# Fitting a nanobody to a SPOR domain

This site posed a mixed chemical problem. Isoleucines and a phenylalanine offered nonpolar surface, exposed backbone offered hydrogen bonds, and two helical arginines presented positive charge. A binder had to accommodate all three within a small area.

The target was a SPOR domain-containing protein from Desulfovibrio, and the binder was a 126-residue nanobody. Every structure and binding outcome here was computed, and nothing was measured.

Target sequence: MINICGTFHVHIGTFACPKEAQKLASTLVQQGFSASNPAPIHRNGHALWTVRVGSYPNIRQARSVSSSLAEQHPDVRIKPAI

Starting nanobody: EVQLVESGGGLVQAGDSLRLSCTASGRIPSDDAMAWFRQAPGKEREFVSVIVRFIDYTDYADSVRGRFSISADSAKNTVYLQMNSLKPEDTAVYYCAVAEVDQETNVITEEGLKHWGQGTQVTVSS

Co-folded model of the target and the binder:
Amino acid sequence: MINICGTFHVHIGTFACPKEAQKLASTLVQQGFSASNPAPIHRNGHALWTVRVGSYPNIRQARSVSSSLAEQHPDVRIKPAI
Amino acid sequence: EVQLVESGGGLVQAGDSLRLSCTASGRIPSDDAMAWFRQAPGKEREFVSVIVRFIDYTDYADSVRGRFSISADSAKNTVYLQMNSLKPEDTAVYYCAVAEVDQETNVITEEGLKHWGQGTQVTVSS
């Protein structure tokens, strides 16, 4: 038995500009999604900002949300929350 | 029915690396798990590594964590196991498997293991 433990986020995208990331996160909240403040990450020495929705307790719920967002955000991915 | 063919096994020295490949005869849904198991002589088959592509998830048995790396090439219907810093205790037949993931419980059960390869021998001498 192998458990995929934890919860899941739906990652919308990664942005260089924090103001653009925050604007998208706010728009998602207005649309009824549980978007949090964009999270900073570092990639190749550059600060970037991720926009995500969640968390969800299982893959099926995350998949349902991902599907509803995919038309407007074709790069959406489901990832385990850390 | 999907058939899985492993390759890349062989005889190597302790400390060496090998890369195993597992190629599927048909398309594997991205929400199925692809996994590696191994069985040493006289032992039960044990989990080695798993990848679930559609959620970018990988995991490893504690005995191989940090030394082995799983990856996939969906265009080639292939999953890889890069095995570094090999030890004599890694000697086993390595099997590729495809499993259904229960998306409500996030679990892969033995009943979910629906396709197995025939295995490839890896032998690590001291």
């Amino acid at each position: 038995m192998i458990n995929i433990c934890g919860t899941f986020h739906v990652h919308i995208g990664t942005f260089a500009c924090p103001k653009e990331a925050q604007k998208l996160a706010s728009t998602l909240v207005q649309q009824g999604f549980s978007a949090s403040n964009p999270a900073p990450i570092h990639r190749n020495g550059h600060a970037l900002w991720t926009v995500r929705v969640g968390s969800y307790p299982n893959i099926r719920q995350a998949r349902s949300v991902s599907s509803s967002l995919a038309e407007q955000h074709p790069d959406v991915r489901i990832k385990p929350a850390i | 029915e999907v058939q899985l063919v492993e390759s890349g096994g062989g005889l190597v020295q302790a400390g060496d690396s090998l890369r195993l490949s597992c190629t599927a005869s048909g398309r594997i849904p991205s929400d199925d798990a692809m996994a590696w198991f191994r069985q040493a002589p006289g032992k039960e088959r044990e989990f080695v590594s798993v990848i679930v592509r559609f959620i970018d998830y990988t995991d490893y048995a504690d005995s191989v964590r940090g030394r082995f790396s799983i990856s996939a090439d969906s265009a080639k219907n292939t999953v890889y196991l890069q095995m570094n810093s090999l030890k004599p205790e890694d000697t086993a037949v390595y099997y590729c498997a495809v499993a259904e993931v229960d998306q409500e419980t996030n679990v892969i059960t033995e009943e979910g293991l629906k396709h197995w390869g025939q295995g490839t021998q890896v032998t690590v001498s001291s």

Numbering runs sequentially along each chain, without an antibody scheme. Edits always refer to the binder, and the parent sequence means the best design so far.

Initially, the binder's CDR2 loop covered nonpolar surface with F54, I55 and Y57. CDR3 made backbone hydrogen bonds through Q103, E104, N106 and I108. Binder D31 and E104 formed salt bridges with target R63 and R60, respectively.

## Trial 1: F54W

The predicted consequence of F54W was weakened binding. In CDR2, F54 had rested against target I59, R63 and I78, whereas the tryptophan variant could not be placed confidently. The larger ring may have been too bulky for that space. The parent sequence was kept.

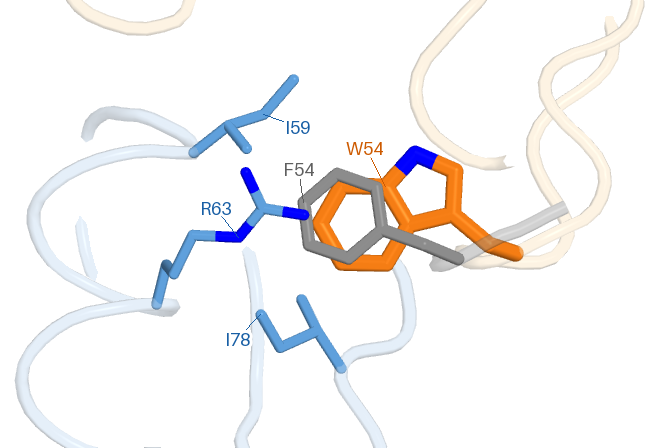
F54W beside target I59, R63 and I78, with the old side chain gray, the new one orange and target residues blue. Only one of the repeated predictions is pictured each time, with dashes for its possible hydrogen bonds; only those that persist from model to model count as bonds in the text.

## Trial 2: V52S, F54M, N106H

According to the model, V52S, F54M and N106H together likely diminished binding greatly. V52 had only grazed target I4, but N106 had hydrogen-bonded to the backbone of target I4, P57 and I59. Histidine may have fitted that niche poorly, though the ring at 54 was also gone. No reliable pose emerged, and the parent sequence stood.

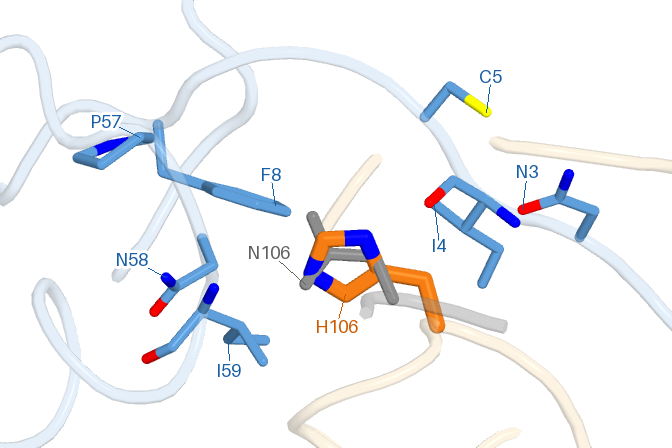
N106H near target I4, F8, P57, N58 and I59.

## Trial 3: F54W, N106W

The F54W, N106W mutant was classed as strongly affinity-reducing in the prediction, and was discarded. Its pose was uncertain. Because it fared worse than F54W alone, N106W appeared to add harm of its own, plausibly by forcing a large ring where a small amide had met the target's backbone.

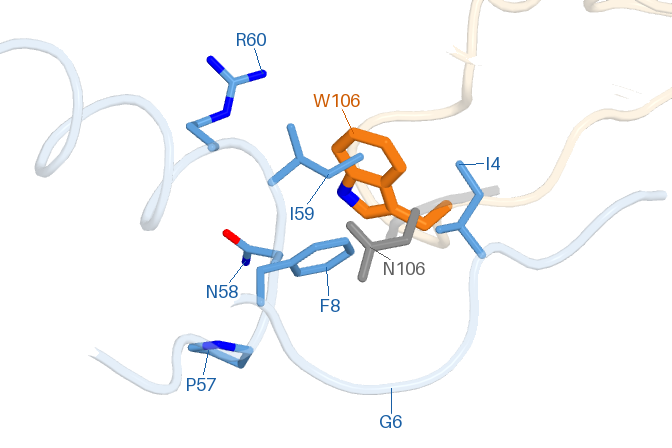
N106W laid onto the earlier design's pose, near target I4, F8, N58 and I59.

## Trial 4: Y57F, V101T

Introducing Y57F and V101T gave a decline in predicted binding. Y57 had lain against target I4 and P80, while V101 in CDR3 had brushed target I4 and I59. One edit removed a hydroxyl and the other added one beside nonpolar surface. Either could have mattered, and no dependable pose was available to decide. Neither was retained.

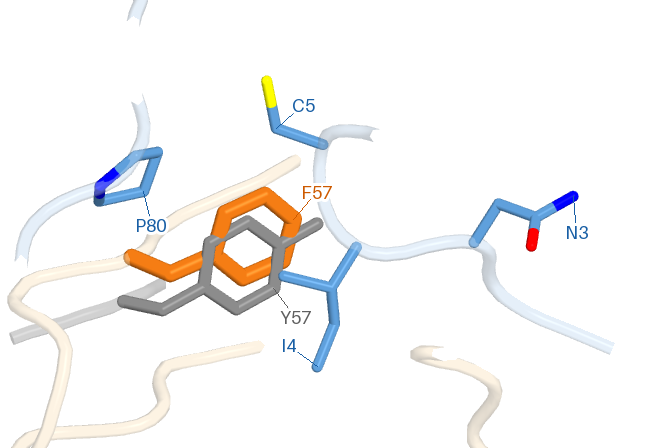
Y57F beside target N3, I4, C5 and P80.

## Trial 5: Y57K, Q103F

The computed consequence of Y57K with Q103F was greatly weakened binding. Lysine replaced the ring covering target I4 and P80, and phenylalanine could not reproduce the hydrogen bond from Q103 to target R63. Both losses were plausible causes, but the binding geometry was unresolved. The parent sequence remained.

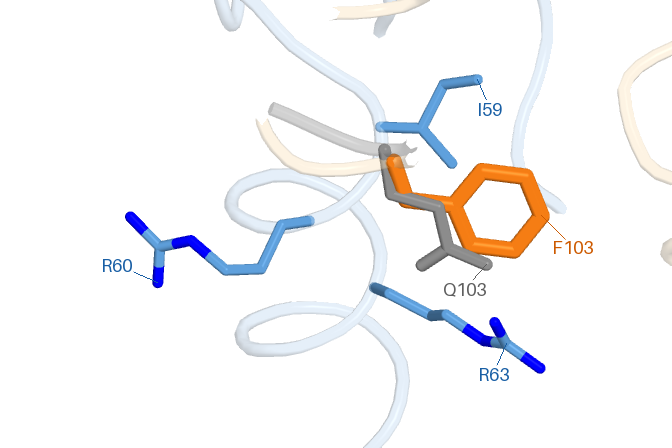
Q103F beside target I59, R60 and R63.

## Trial 6: I55V

The model indicated that I55V likely enhanced binding. Isoleucine had touched target I4, I59 and I78; valine kept the last two and exchanged I4 for F8. Meanwhile, binder N106 stopped packing against target F8 and I59. The shorter side chain perhaps let CDR2 settle more comfortably into this hydrophobic patch. I55V entered the parent sequence.

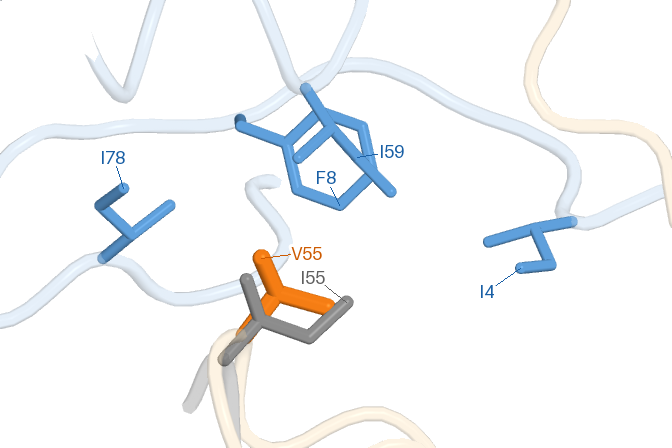
I55V among target I4, F8, I59 and I78.

## Trial 7: V50Q, D56S

With V50Q and D56S, the predicted classification was strongly affinity-reducing. These CDR2 residues had made only glancing contacts, V50 with target I2 and D56 with target I78, K79 and P80. So little contact did not explain so large a loss, and the variant lacked a trustworthy pose. Both edits were dropped.

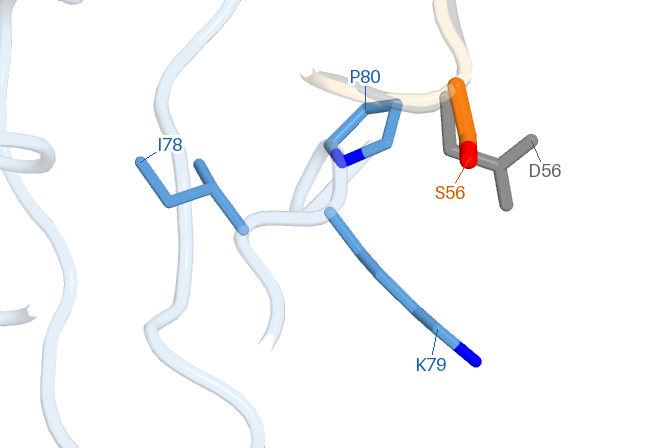
D56S laid onto the earlier design's pose, near target I78, K79 and P80.

## Trial 8: V52I, V107T

Introducing V52I and V107T brought an improvement in modelled binding. The longer isoleucine packed against target I4, which valine had scarcely reached, and binder I108 gained contact with I4 too. In CDR3, threonine touched target M1 just as valine had. Fuller burial of I4 was a reasonable explanation, although neither edit was tested alone. Both were carried forward.

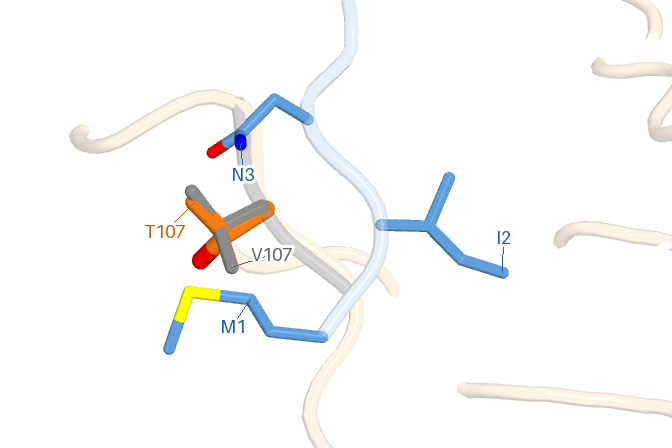
V107T beside target M1, I2 and N3.

## Trial 9: F54S, Y57L, Q103F

The expected consequence of F54S, Y57L and Q103F was much weaker binding. In the parent sequence, F54 covered target R63 and I78, Y57 now also hydrogen-bonded to the backbone of target C5, and Q103 bonded to target R63. The edits removed both rings and both hydrogen-bonding groups, leaving no convincing pose and no single culprit. None was kept.

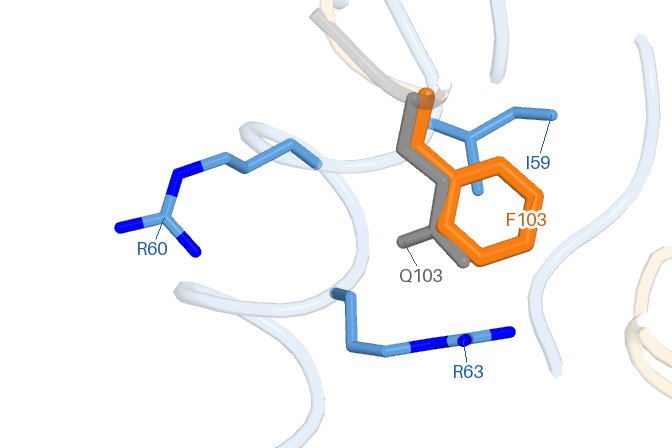
Q103F near target I59, R60 and R63.

## Trial 10: D56I, N106L, T107D

By the model's account, D56I, N106L and T107D likely diminished binding severely. Isoleucine removed a negative charge beside target K79, leucine removed the amide near the backbone of target P57 and I59, and aspartate put charge beside target M1. Any of these might have been costly, but the pose was too uncertain to tell. The parent sequence was unchanged.

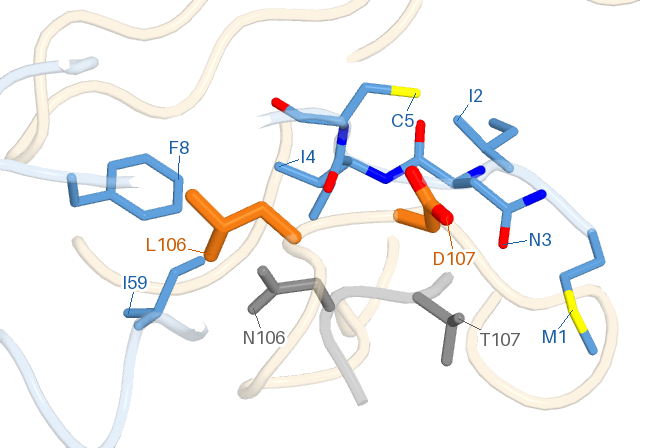
N106L and T107D laid onto the earlier design's pose, near target M1, I2, I4, F8 and I59.

## Trial 11: I52V, F54L

The I52V, F54L mutant was predicted to be roughly affinity-neutral. Valine again barely reached target I4, and leucine kept contact with target R63 but lost I78. New packing of binder D31 on target R63, and of binder N106 on target I59, may have compensated. An aromatic ring at 54 thus seemed dispensable, but the parent sequence stayed.

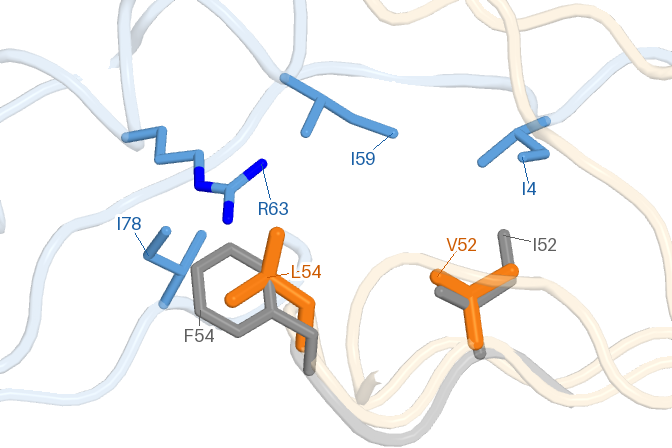
F54L and I52V near target I4, I59, R63 and I78.

## Trial 12: I52S, V55I, Q103F

Introducing I52S, V55I and Q103F produced a steep decline in predicted binding. Serine lost contact with target I4, while I55 touched I4 in place of target F8. F103 retained the backbone bonds to target I59 and R60 but merely packed against R63.

Binder Y57 and E104 also lost hydrogen bonds, to target C5 and N58 respectively. Additional packing by binder N106 and T107 apparently could not offset these losses, and the edits were rejected.

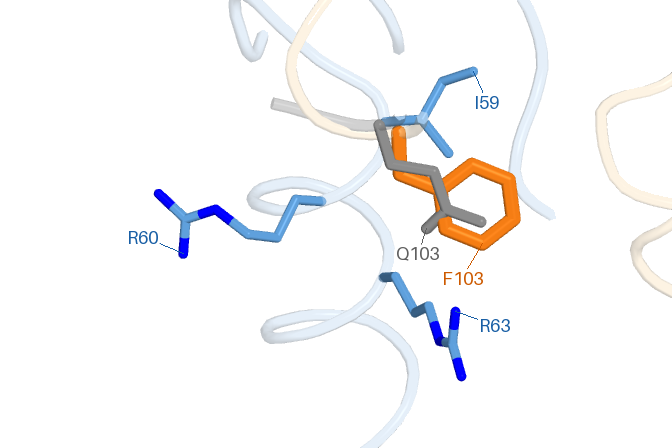
Q103F against target I59, R60 and R63.

## Trial 13: Q103E, T105K

The modelled consequence of Q103E with T105K was strengthened binding. Glutamate preserved the backbone bonds to target I59 and R60 and turned the hydrogen bond with R63 into a salt bridge, although binder V101 lost contact with target I4. Neither residue at CDR3 position 105 touched the target steadily. Charge pairing was therefore the likelier explanation, though it was not isolated. Both edits joined the parent sequence.

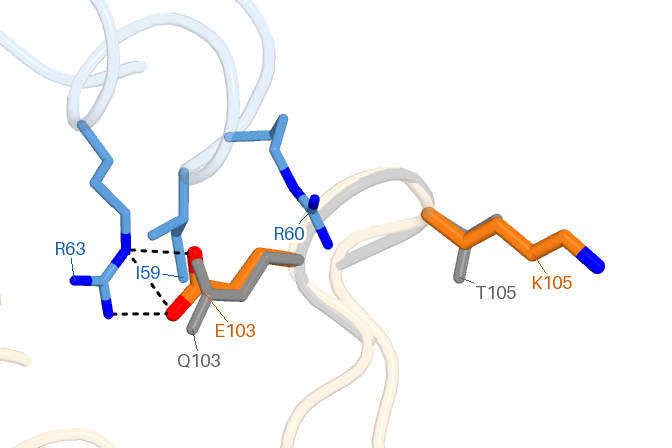
Q103E and T105K with target I59, R60 and R63.

## Trial 14: F54R, Y57E

The model suggested that F54R and Y57E likely diminished binding sharply. Arginine brought like charge toward target R63, and glutamate replaced the ring covering target I4 and P80. Repulsion and lost hydrophobic packing were sensible inferences, but there was no confident structure to check them against. The parent sequence was retained.

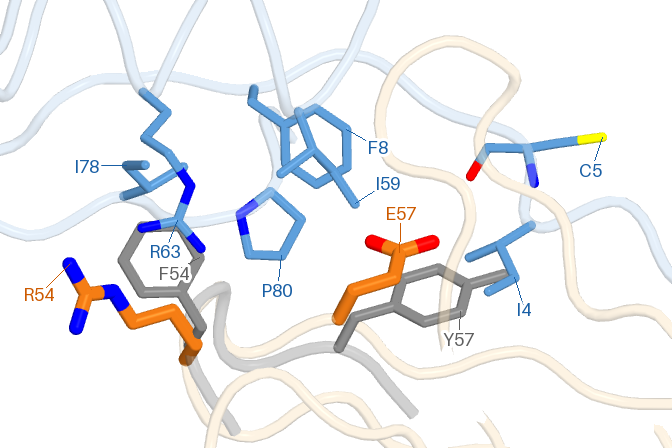
Y57E and F54R near target I4, C5, R63, I78 and P80.

## Trial 15: M34V, T107V, L113I

The mutant carrying M34V, T107V and L113I was classed as affinity-enhancing by the model. Position 107 returned to valine and still touched target M1. Positions 34 in CDR1 and 113 in CDR3 made no steady target contact before or after. The contacts did not explain the gain, which might have reflected packing within the nanobody. All three edits were adopted.

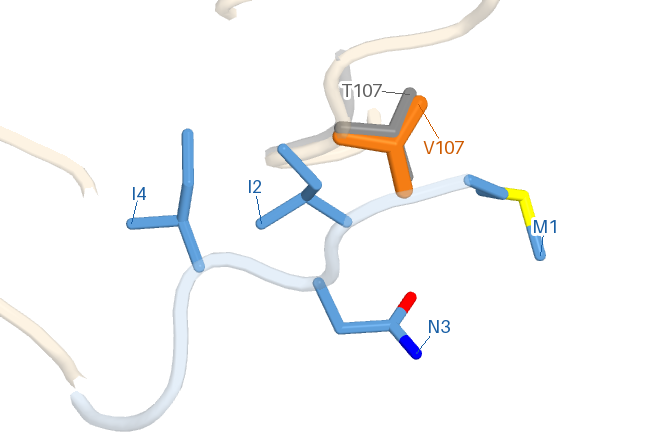
T107V beside target M1, I2, N3 and I4.

## Trial 16: V55I

Introducing V55I led to a decline in computed binding. Isoleucine touched target F8, I59 and I78, as valine had, and binder N106 regained packing on target I59. More contact evidently did not mean a better fit. As in trial 6, the smaller residue was favored, suggesting limited room, and V55 stayed.

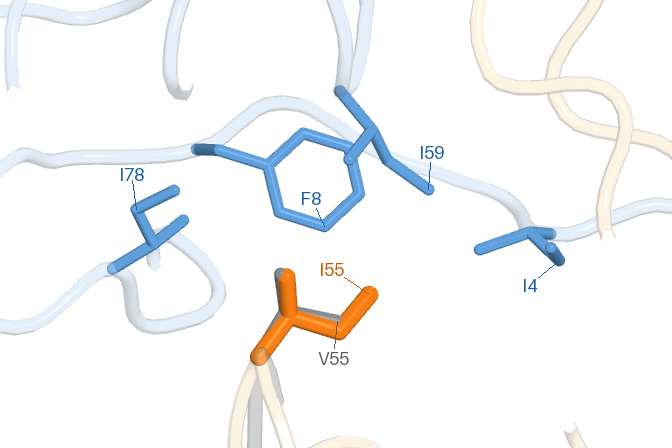
V55I beside target I4, F8, I59 and I78.

## Trial 17: D59E, N106L

The predicted consequence of D59E with N106L was greatly weakened binding, so neither was kept. Binder D59 in CDR2 had only skimmed target N3, whereas N106 had bonded to the backbone of target I4, P57 and I59. Loss of its amide was the more plausible cause, although the paired edit and an unreliable pose left this unproven.

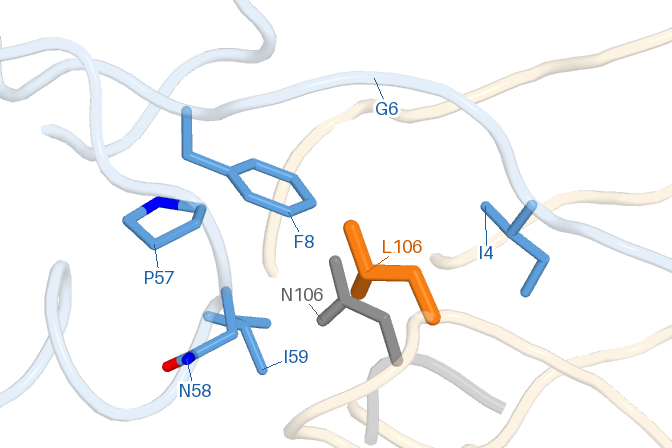
N106L near target I4, F8, P57, N58 and I59.

## What this target wants from a binder

The best design came from trial 15. It carried M34V, V52I, I55V, Q103E, T105K and L113I, with a confidently modelled interface and far better predicted binding than the start.

Final nanobody: EVQLVESGGGLVQAGDSLRLSCTASGRIPSDDAVAWFRQAPGKEREFVSVIIRFVDYTDYADSVRGRFSISADSAKNTVYLQMNSLKPEDTAVYYCAVAEVDEEKNVITEEGIKHWGQGTQVTVSS

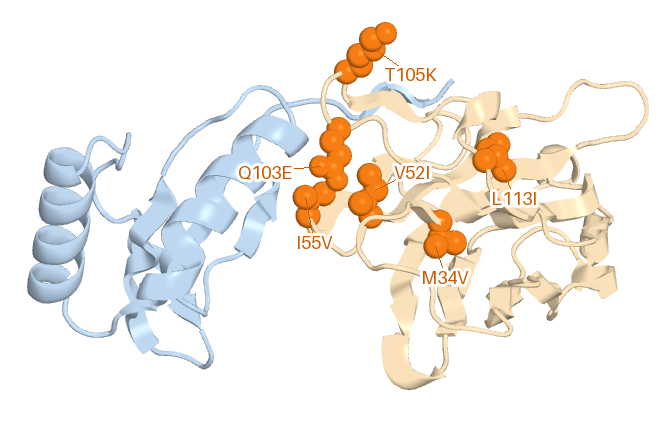
The final complex, with the target pale blue, the binder pale orange and side chains that differ from the start as orange spheres.

The predictions favored closely sized hydrophobic residues over the target's nonpolar surface. The clearest case was binder V55, preferred to isoleucine against target F8, I59 and I78. Binder I52, Y57 and I108 covered target I4, while I108 and framework F37 and F47 met target I2. Position 54 suited phenylalanine and tolerated leucine in one combination, and 107 accepted valine or threonine.

They also favored acidic side chains facing the arginines: binder D31 and E103 at target R63, and binder E104 at target R60. CDR3 backbone bonds from 103, 106 and 108 anchored the loop, and the small polar N106 and the Y57 hydroxyl appeared well suited to the target's exposed backbone.

The predictions argued against tryptophan at binder position 54 and extra bulk at 55. Every variant that replaced N106 or Y57, or placed serine at 52 or phenylalanine at 103, also fared worse, although those edits always came with others and their individual costs remained uncertain.